User: What chemical problem does this site on ureidoglycolate hydrolase from Selaginella moellendorffii pose for a minibinder?

Expert: It is mostly loops, mixing charged and polar groups with small hydrophobic side chains. A binder has to cover the greasy parts while replacing any hydrogen bonds to water that it disrupts. All structures and outcomes here come from computation, not measurement.

User: The target sequence is: MRAVPITEENFRPFGQLLGKIGDGCEYGSGDAQLNLANGIPRFYLMELRKTGLRFKRITHHARVTQCLGSVGAHPWYMAVSLPSIVDPSSQHEGAVRSNAGGHYYLPPSHASVQVFKIDGPRFIKLNEGTWHAGPLFGDRDSMVFYNLELSDTNVVDHTTHVFEDDVLIED

The starting binder is: GISMENFDEFVQWLLKEFGDEDEEEKRKKFKFMQKQGKLMKRAGQLNPEKLYERMKRYSEHFFEDNFDEEKFRKEFEKLFG

Backbone model:
């Protein structure tokens, strides 16, 4: 699966791409549009070890708009798919109940995944429910990421789908 | 208000009433919920309305089909009014 350079336009269905703004600019639509109201915000430096440009697991968070960006602006990758949370009162064939909060979703398909390369002094916001795999990278033993979420996100808001085979990312 | 002692007692009741018999898993869940309660207290959110919503969500997640919301509500009201 070929990675594409991220842009504000091509990432818009999944979240936001955010870059630098001038000191003194007012809050506006160019800022990350956040929902942190469902818990206690957690903002920390997350160290990840290299796993290569591949994934088999893809995850969504239903109750937070998570933000991620590389420390040092080093390049990294994120595989994403559109949110697929559905209303249980609407009959959706193939809907699955999440073990992480009881909501229902349609499993993401391999064909619906898009892979983005993020570089430069930019970060992303993931919309609630956006499926994601990463941060991924291949040319460093480890990387550090700014990570904004909730204090309970990784325990009670972590819905995972496992693909049948590894998805390989081409740079 | 809500004391951490009463919070801890409620969490122990939840684990006894709805949890499985695995004592190590019970300890992990207790530590997680206790940490969230301390964070809520620090943030000024440890009040009955916020606690009910948060603990109900955790209980639905941890206990799945074993969770009985009516029992949960009755015990919550008994302890925290």
């Amino acid at each position: 699966m070929r990675a594409v350079p991220i842009t504000e336009e091509n990432f818009r269905p999944f979240g936001q791409l955010l870059g630098k703004i001038g000191d003194g600019c007012e809050y506006g639509s160019g800022d990350a549009q956040l929902n942190l109201a469902n818990g206690i915000p957690r903002f920390y430096l997350m160290e990840l070890r290299k796993t290569g440009l591949r994934f088999k697991r893809i995850t969504h968070h239903a109750r937070v708009t998570q933000c991620l960006g590389s420390v040092g602006a080093h390049p990294w990758y994120m595989a994403v798919s559109l949110p697929s949370i559905v209303d249980p009162s609407s009959q959706h064939e193939g809907a699955v109940r999440s073990n992480a909060g009881g909501h229902y979703y349609l499993p993401p398909s391999h064909a619906s995944v898009q892979v983005f390369k993020i570089d430069g002094p930019r970060f992303i916001k993931l919309n609630e429910g956006t499926w994601h795999a990463g941060p991924l990278f291949g040319d460093r033993d480890s990387m550090v990421f700014y990570n904004l979420e909730l204090s309970d996100t990784n325990v009670v808001d972590h819905t995972t789908h496992v693909f049948e085979d590894d998805v390989l990312i081409e740079d | 208000g809500i004391s951490m002692e009463n919070f801890d007692e409620f969490v122990q009741w939840l684990l006894k009433e709805f949890g499985d018999e695995d004592e190590e898993e019970k300890r992990k869940k207790f530590k997680f919920m206790q940490k969230q309660g301390k964070l809520m207290k620090r943030a000024g959110q440890l009040n009955p309305e916020k606690l009910y919503e948060r603990m109900k969500r955790y209980s639905e997640h941890f206990f799945e089909d074993n969770f009985d919301e009516e029992k949960f509500r009755k015990e919550f009201e008994k302890l925290f009014g």

How do they meet?

Expert: The binder's second and third helices bring Phe32, Tyr58, His61 and Phe62 around the target's helical Val155 and Val156 and nearby Asp152. Binder Gln36 hydrogen-bonds to target Ser151, and binder Arg57 lies against target Arg63.

User: In the first round, would R54S+R57Y+E64T be preferred over the starting design?

Expert: No, it is predicted to bind far worse. Arg57, on helix 3, loses its hydrogen bond to the target's Val156 backbone, which tyrosine may be unable to reproduce. Binder Arg54 and Glu64 only graze the target to begin with. The variant has no reliable placement, so the cause is uncertain.

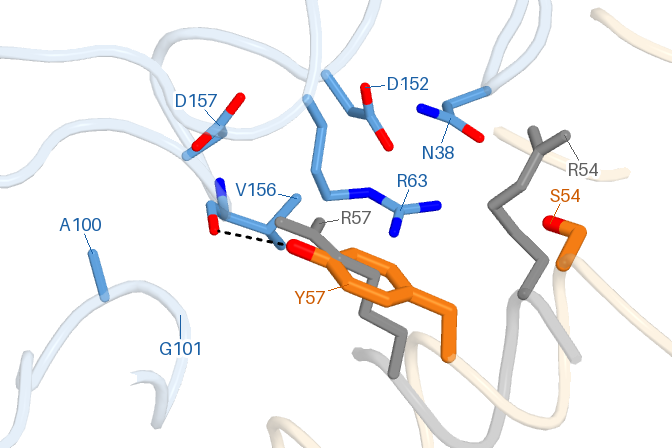
R57Y and R54S near target Asn38, Arg63, Asp152 and Val156, with old side chains gray, new ones orange and target residues blue. The close-ups each come from a single predicted structure, whose polar contacts are dashed; only those that persist from model to model count as bonds in the text.

User: Does Q36N+R54Q+L79K improve complementarity?

Expert: No, predicted binding worsens, and the pose becomes uncertain. Asparagine is a carbon shorter than the binder's Gln36 and may fall short of target Ser151. Position 54 is peripheral and 79 makes no lasting contact, but their effects cannot be separated. The starting design stays.

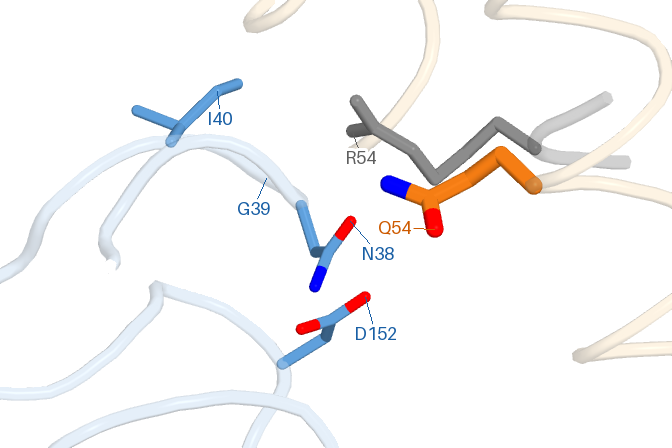
R54Q beside target Asn38, Gly39, Ile40 and Asp152.

User: Compared with the running best, does K38E+M40Y+R54T bind better?

Expert: Yes, predicted binding improves greatly, and all three mutations carry forward. On helix 2, Tyr40 rests against target Ile40, where methionine made no stable contact, and binder Leu39 joins it. Covering that hydrophobic side chain plausibly helps. Glu38 and Thr54 stay clear of the target, though either could contribute indirectly.

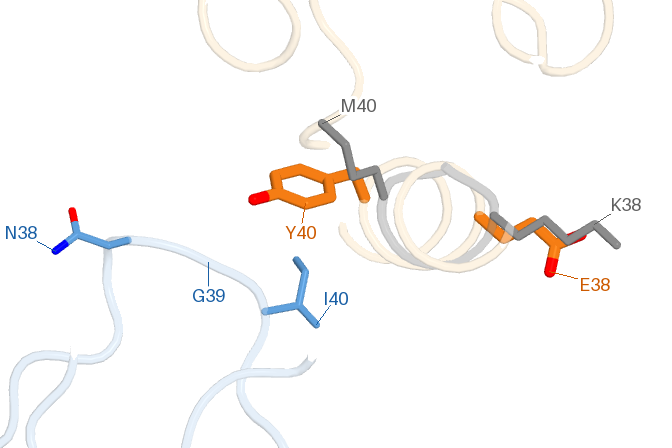
M40Y and K38E near target Asn38, Gly39 and Ile40.

User: Is F32Y+Q36W+L39F a neutral change?

Expert: No, it is predicted to be highly detrimental, with no dependable pose. All three positions face the target from helix 2: Phe32 against Asp152 and the valines, Gln36 at Ser151, and Leu39 at Ile40. Each replacement is larger, so crowding is a reasonable guess.

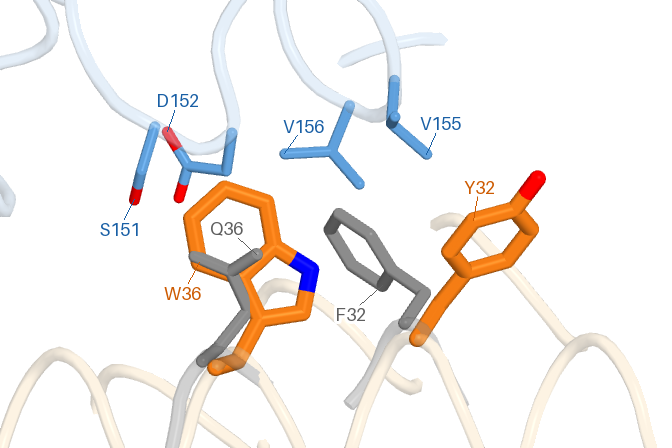
F32Y and Q36W, laid onto the earlier design's pose, near target Ser151, Asp152, Val155 and Val156.

User: Would L46A+D65E tighten or loosen the grip?

Expert: Neither, by the predictions. Both are binder loop positions with no lasting target contact before or after. The running best is unchanged.

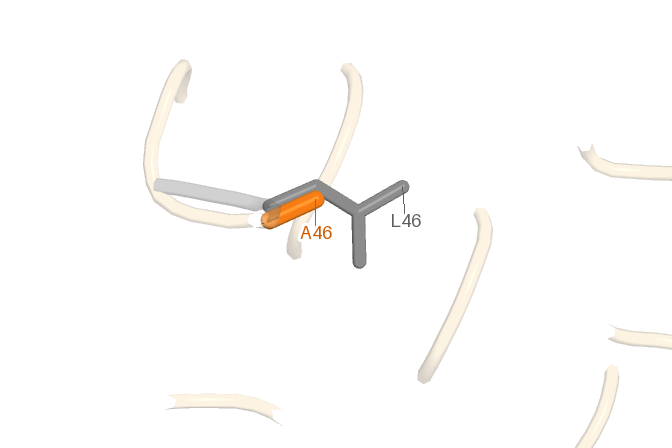
L46A, with no target residue close enough to draw.

User: Does Y40F+R57A lose or gain affinity?

Expert: It loses a great deal of predicted affinity. Phe40 still covers target Ile40 and adds Gly39, whereas Ala57 only brushes Arg63 and Gly101. New contacts, including a salt bridge from binder Glu60 to target Arg97, do not compensate. Arginines can stack despite their like charge, so losing Arg57 may be costly, as the first round also suggests. The missing tyrosine hydroxyl could matter too.

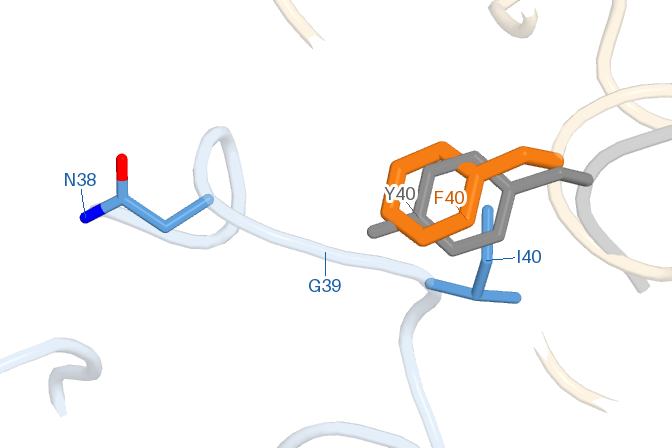
Y40F beside target Asn38, Gly39 and Ile40.

User: Would F32S+F62W be preferred over the running best?

Expert: No, the running best is predicted to bind far better, and the variant has no trustworthy pose. Both binder phenylalanines touch target Val155. Serine probably leaves that hydrophobic surface uncovered, while tryptophan may be too bulky for position 62.

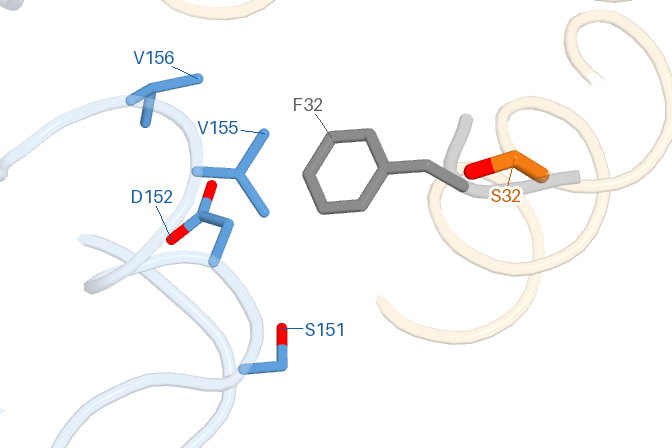
F32S near target Ser151, Asp152, Val155 and Val156.

User: Does F32I+Y58R improve the fit?

Expert: No, predicted binding worsens sharply, and the binder cannot be placed with confidence. Tyr58, on helix 3, both hydrogen-bonds to target Asp152 and lies against Val156. Arginine could pair with the aspartate but lacks the ring, and isoleucine at 32 removes another flat surface from the same patch.

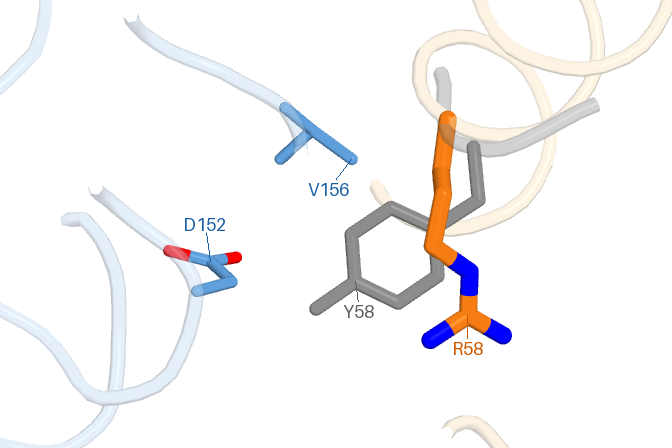
Y58R, laid onto the earlier design's pose, near target Asp152 and Val156.

User: How does S3T+E21D+R73K compare with the running best?

Expert: Predicted binding is on a par, so it is not adopted. These are conservative swaps in the binder's loops and helix 4, and neither old nor new side chains engage the target.

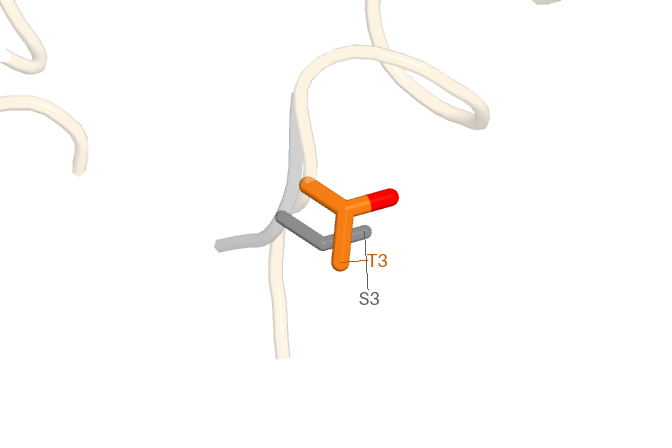
S3T, with no target residue near enough to show.

User: Is F7V+D8A neutral for binding?

Expert: No, it is predicted to be beneficial and becomes the running best. Neither helix 1 position contacts the target before or after, although binder Phe62 now reaches target Val156 as well as Val155. The helices may settle differently, but direct contacts do not explain the gain.

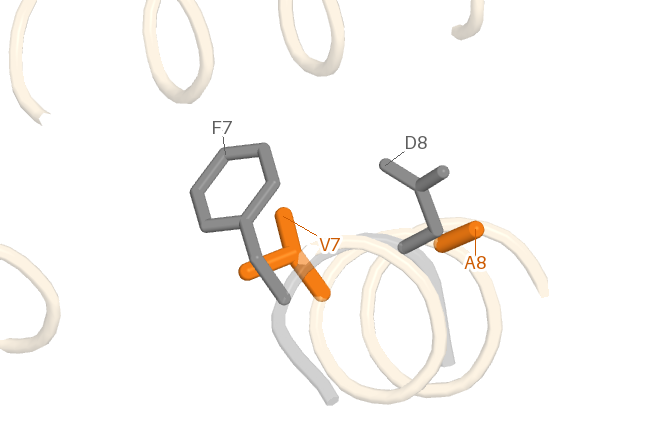
F7V and D8A, with no target residue within drawing range.

User: Would Y58S+F62Y+E64M tighten or loosen the grip?

Expert: Loosen it greatly, according to the predictions, leaving no credible pose. Serine is probably too short to replace Tyr58 at target Asp152 and Val156, and Tyr62 brings a polar hydroxyl toward the target's valines. Binder Glu64 only skims target Asn99, making it a weaker suspect.

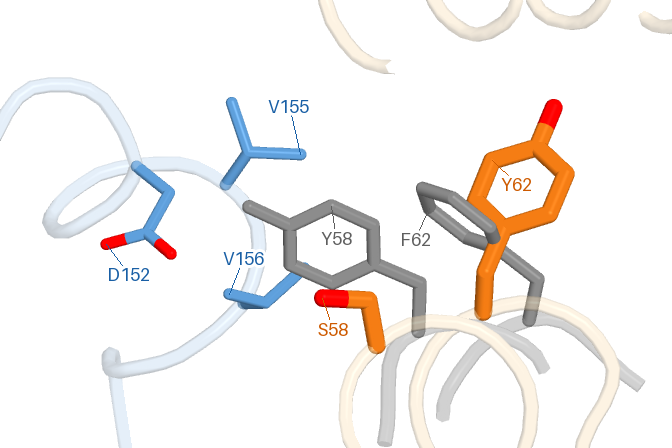
Y58S and F62Y, laid onto the earlier design's pose, near target Asp152, Val155 and Val156.

User: Does G37A+Q45R lose or gain affinity?

Expert: It gains predicted affinity, and both mutations are kept. The binder's loop residue Gln45 only grazes target Ile40, while Arg45 hydrogen-bonds to the backbone of target Ala37 and Gly39. Arginine's length and multiple donors suit exposed carbonyls. The binder's own Ala37 stays off the target but might steady helix 2.

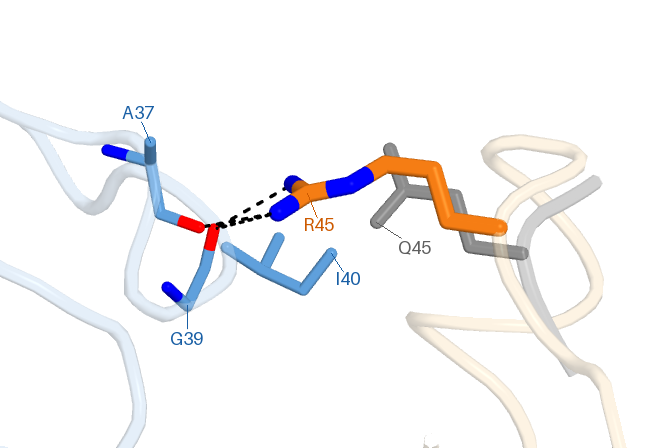
Q45R beside target Ala37, Gly39 and Ile40.

User: Would R45Q+L79I be preferred over the running best?

Expert: No, it is predicted to bind worse. Returning to glutamine trades those backbone hydrogen bonds for a glancing touch on target Ile40. Binder position 79 remains out of contact, which points toward position 45.

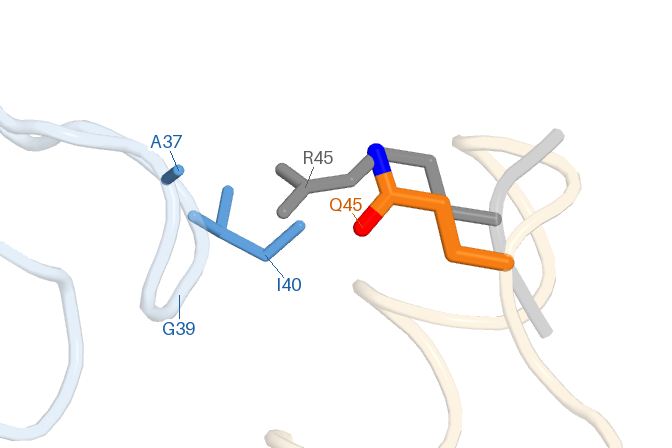
R45Q beside target Ala37, Gly39 and Ile40.

User: Does I2V+S3T+R45Q improve complementarity?

Expert: No, predicted binding worsens. The same hydrogen bonds disappear, while binder positions 2 and 3 remain off the interface. Two declines with different accompanying mutations strengthen the inference that Arg45 helps.

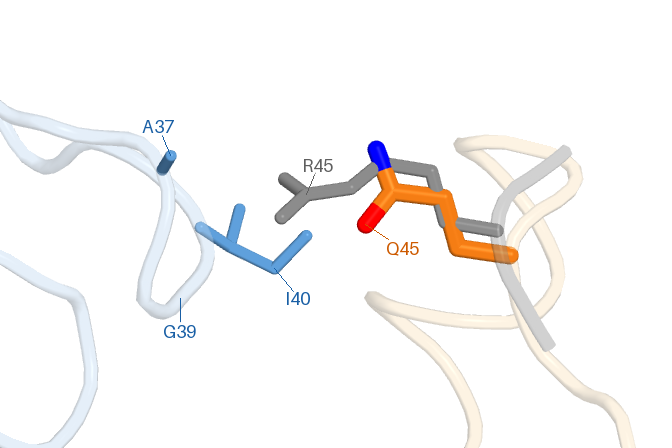
R45Q near the target loop residues Ala37, Gly39 and Ile40.

User: Against the running best, does F32M+Q36H bind better?

Expert: No, predicted binding declines steeply. His36 keeps the hydrogen bond to target Ser151 and also touches Asp152, but Met32 retains only Val155, giving up Asp152 and Val156. Binder Leu39 also loses target Ile40, and Phe62 loses Val156. The phenyl ring may brace the wider interface, though histidine could share the blame.

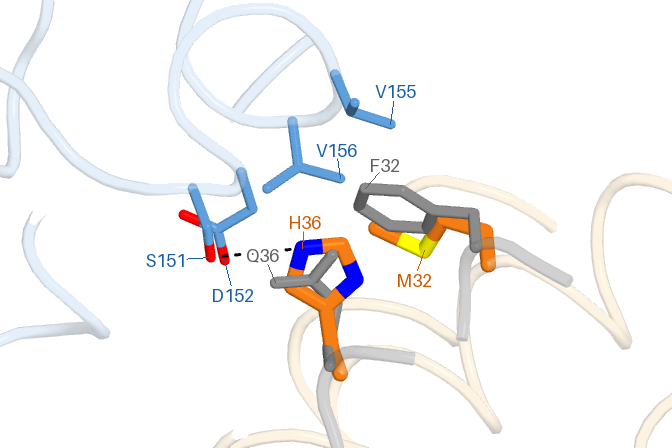
F32M and Q36H near target Ser151, Asp152, Val155 and Val156.

User: Which design is best overall?

Expert: The one carrying F7V+D8A+G37A+K38E+M40Y+Q45R+R54T, which has a confidently modelled interface and is predicted to bind far better than the start.

Its sequence is: GISMENVAEFVQWLLKEFGDEDEEEKRKKFKFMQKQAELYKRAGRLNPEKLYETMKRYSEHFFEDNFDEEKFRKEFEKLFG

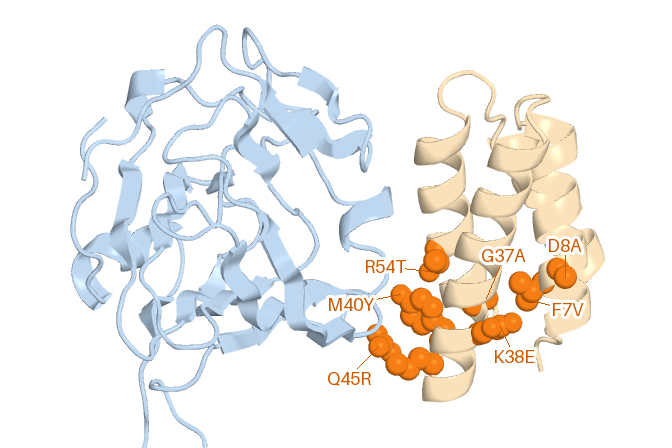
The whole final complex, with the target pale blue, the binder pale orange and side chains that differ from the start as orange spheres.

User: What does this target want from a binder?

Expert: The predictions favor aromatic cover for the target's Val155 and Val156, supplied by Phe32, Phe62 and Tyr58, which also hydrogen-bonds to Asp152. Binder Leu39 and Tyr40 add hydrophobic contact with target Ile40.

Around these, they favor polar groups with enough reach: binder Gln36 for target Ser151, Arg45 for the Ala37 and Gly39 backbone, and Arg57, which lies against Arg63 and forms a salt bridge with Asp152 in the final model. Binder His61 bonds to the target's Asn99 and Val155 backbone, but is never varied.

They argue against resizing or replacing the central aromatics, changing Gln36 or Leu39, and giving up either arginine. Because mutations come in groups, these preferences for individual positions remain inferences.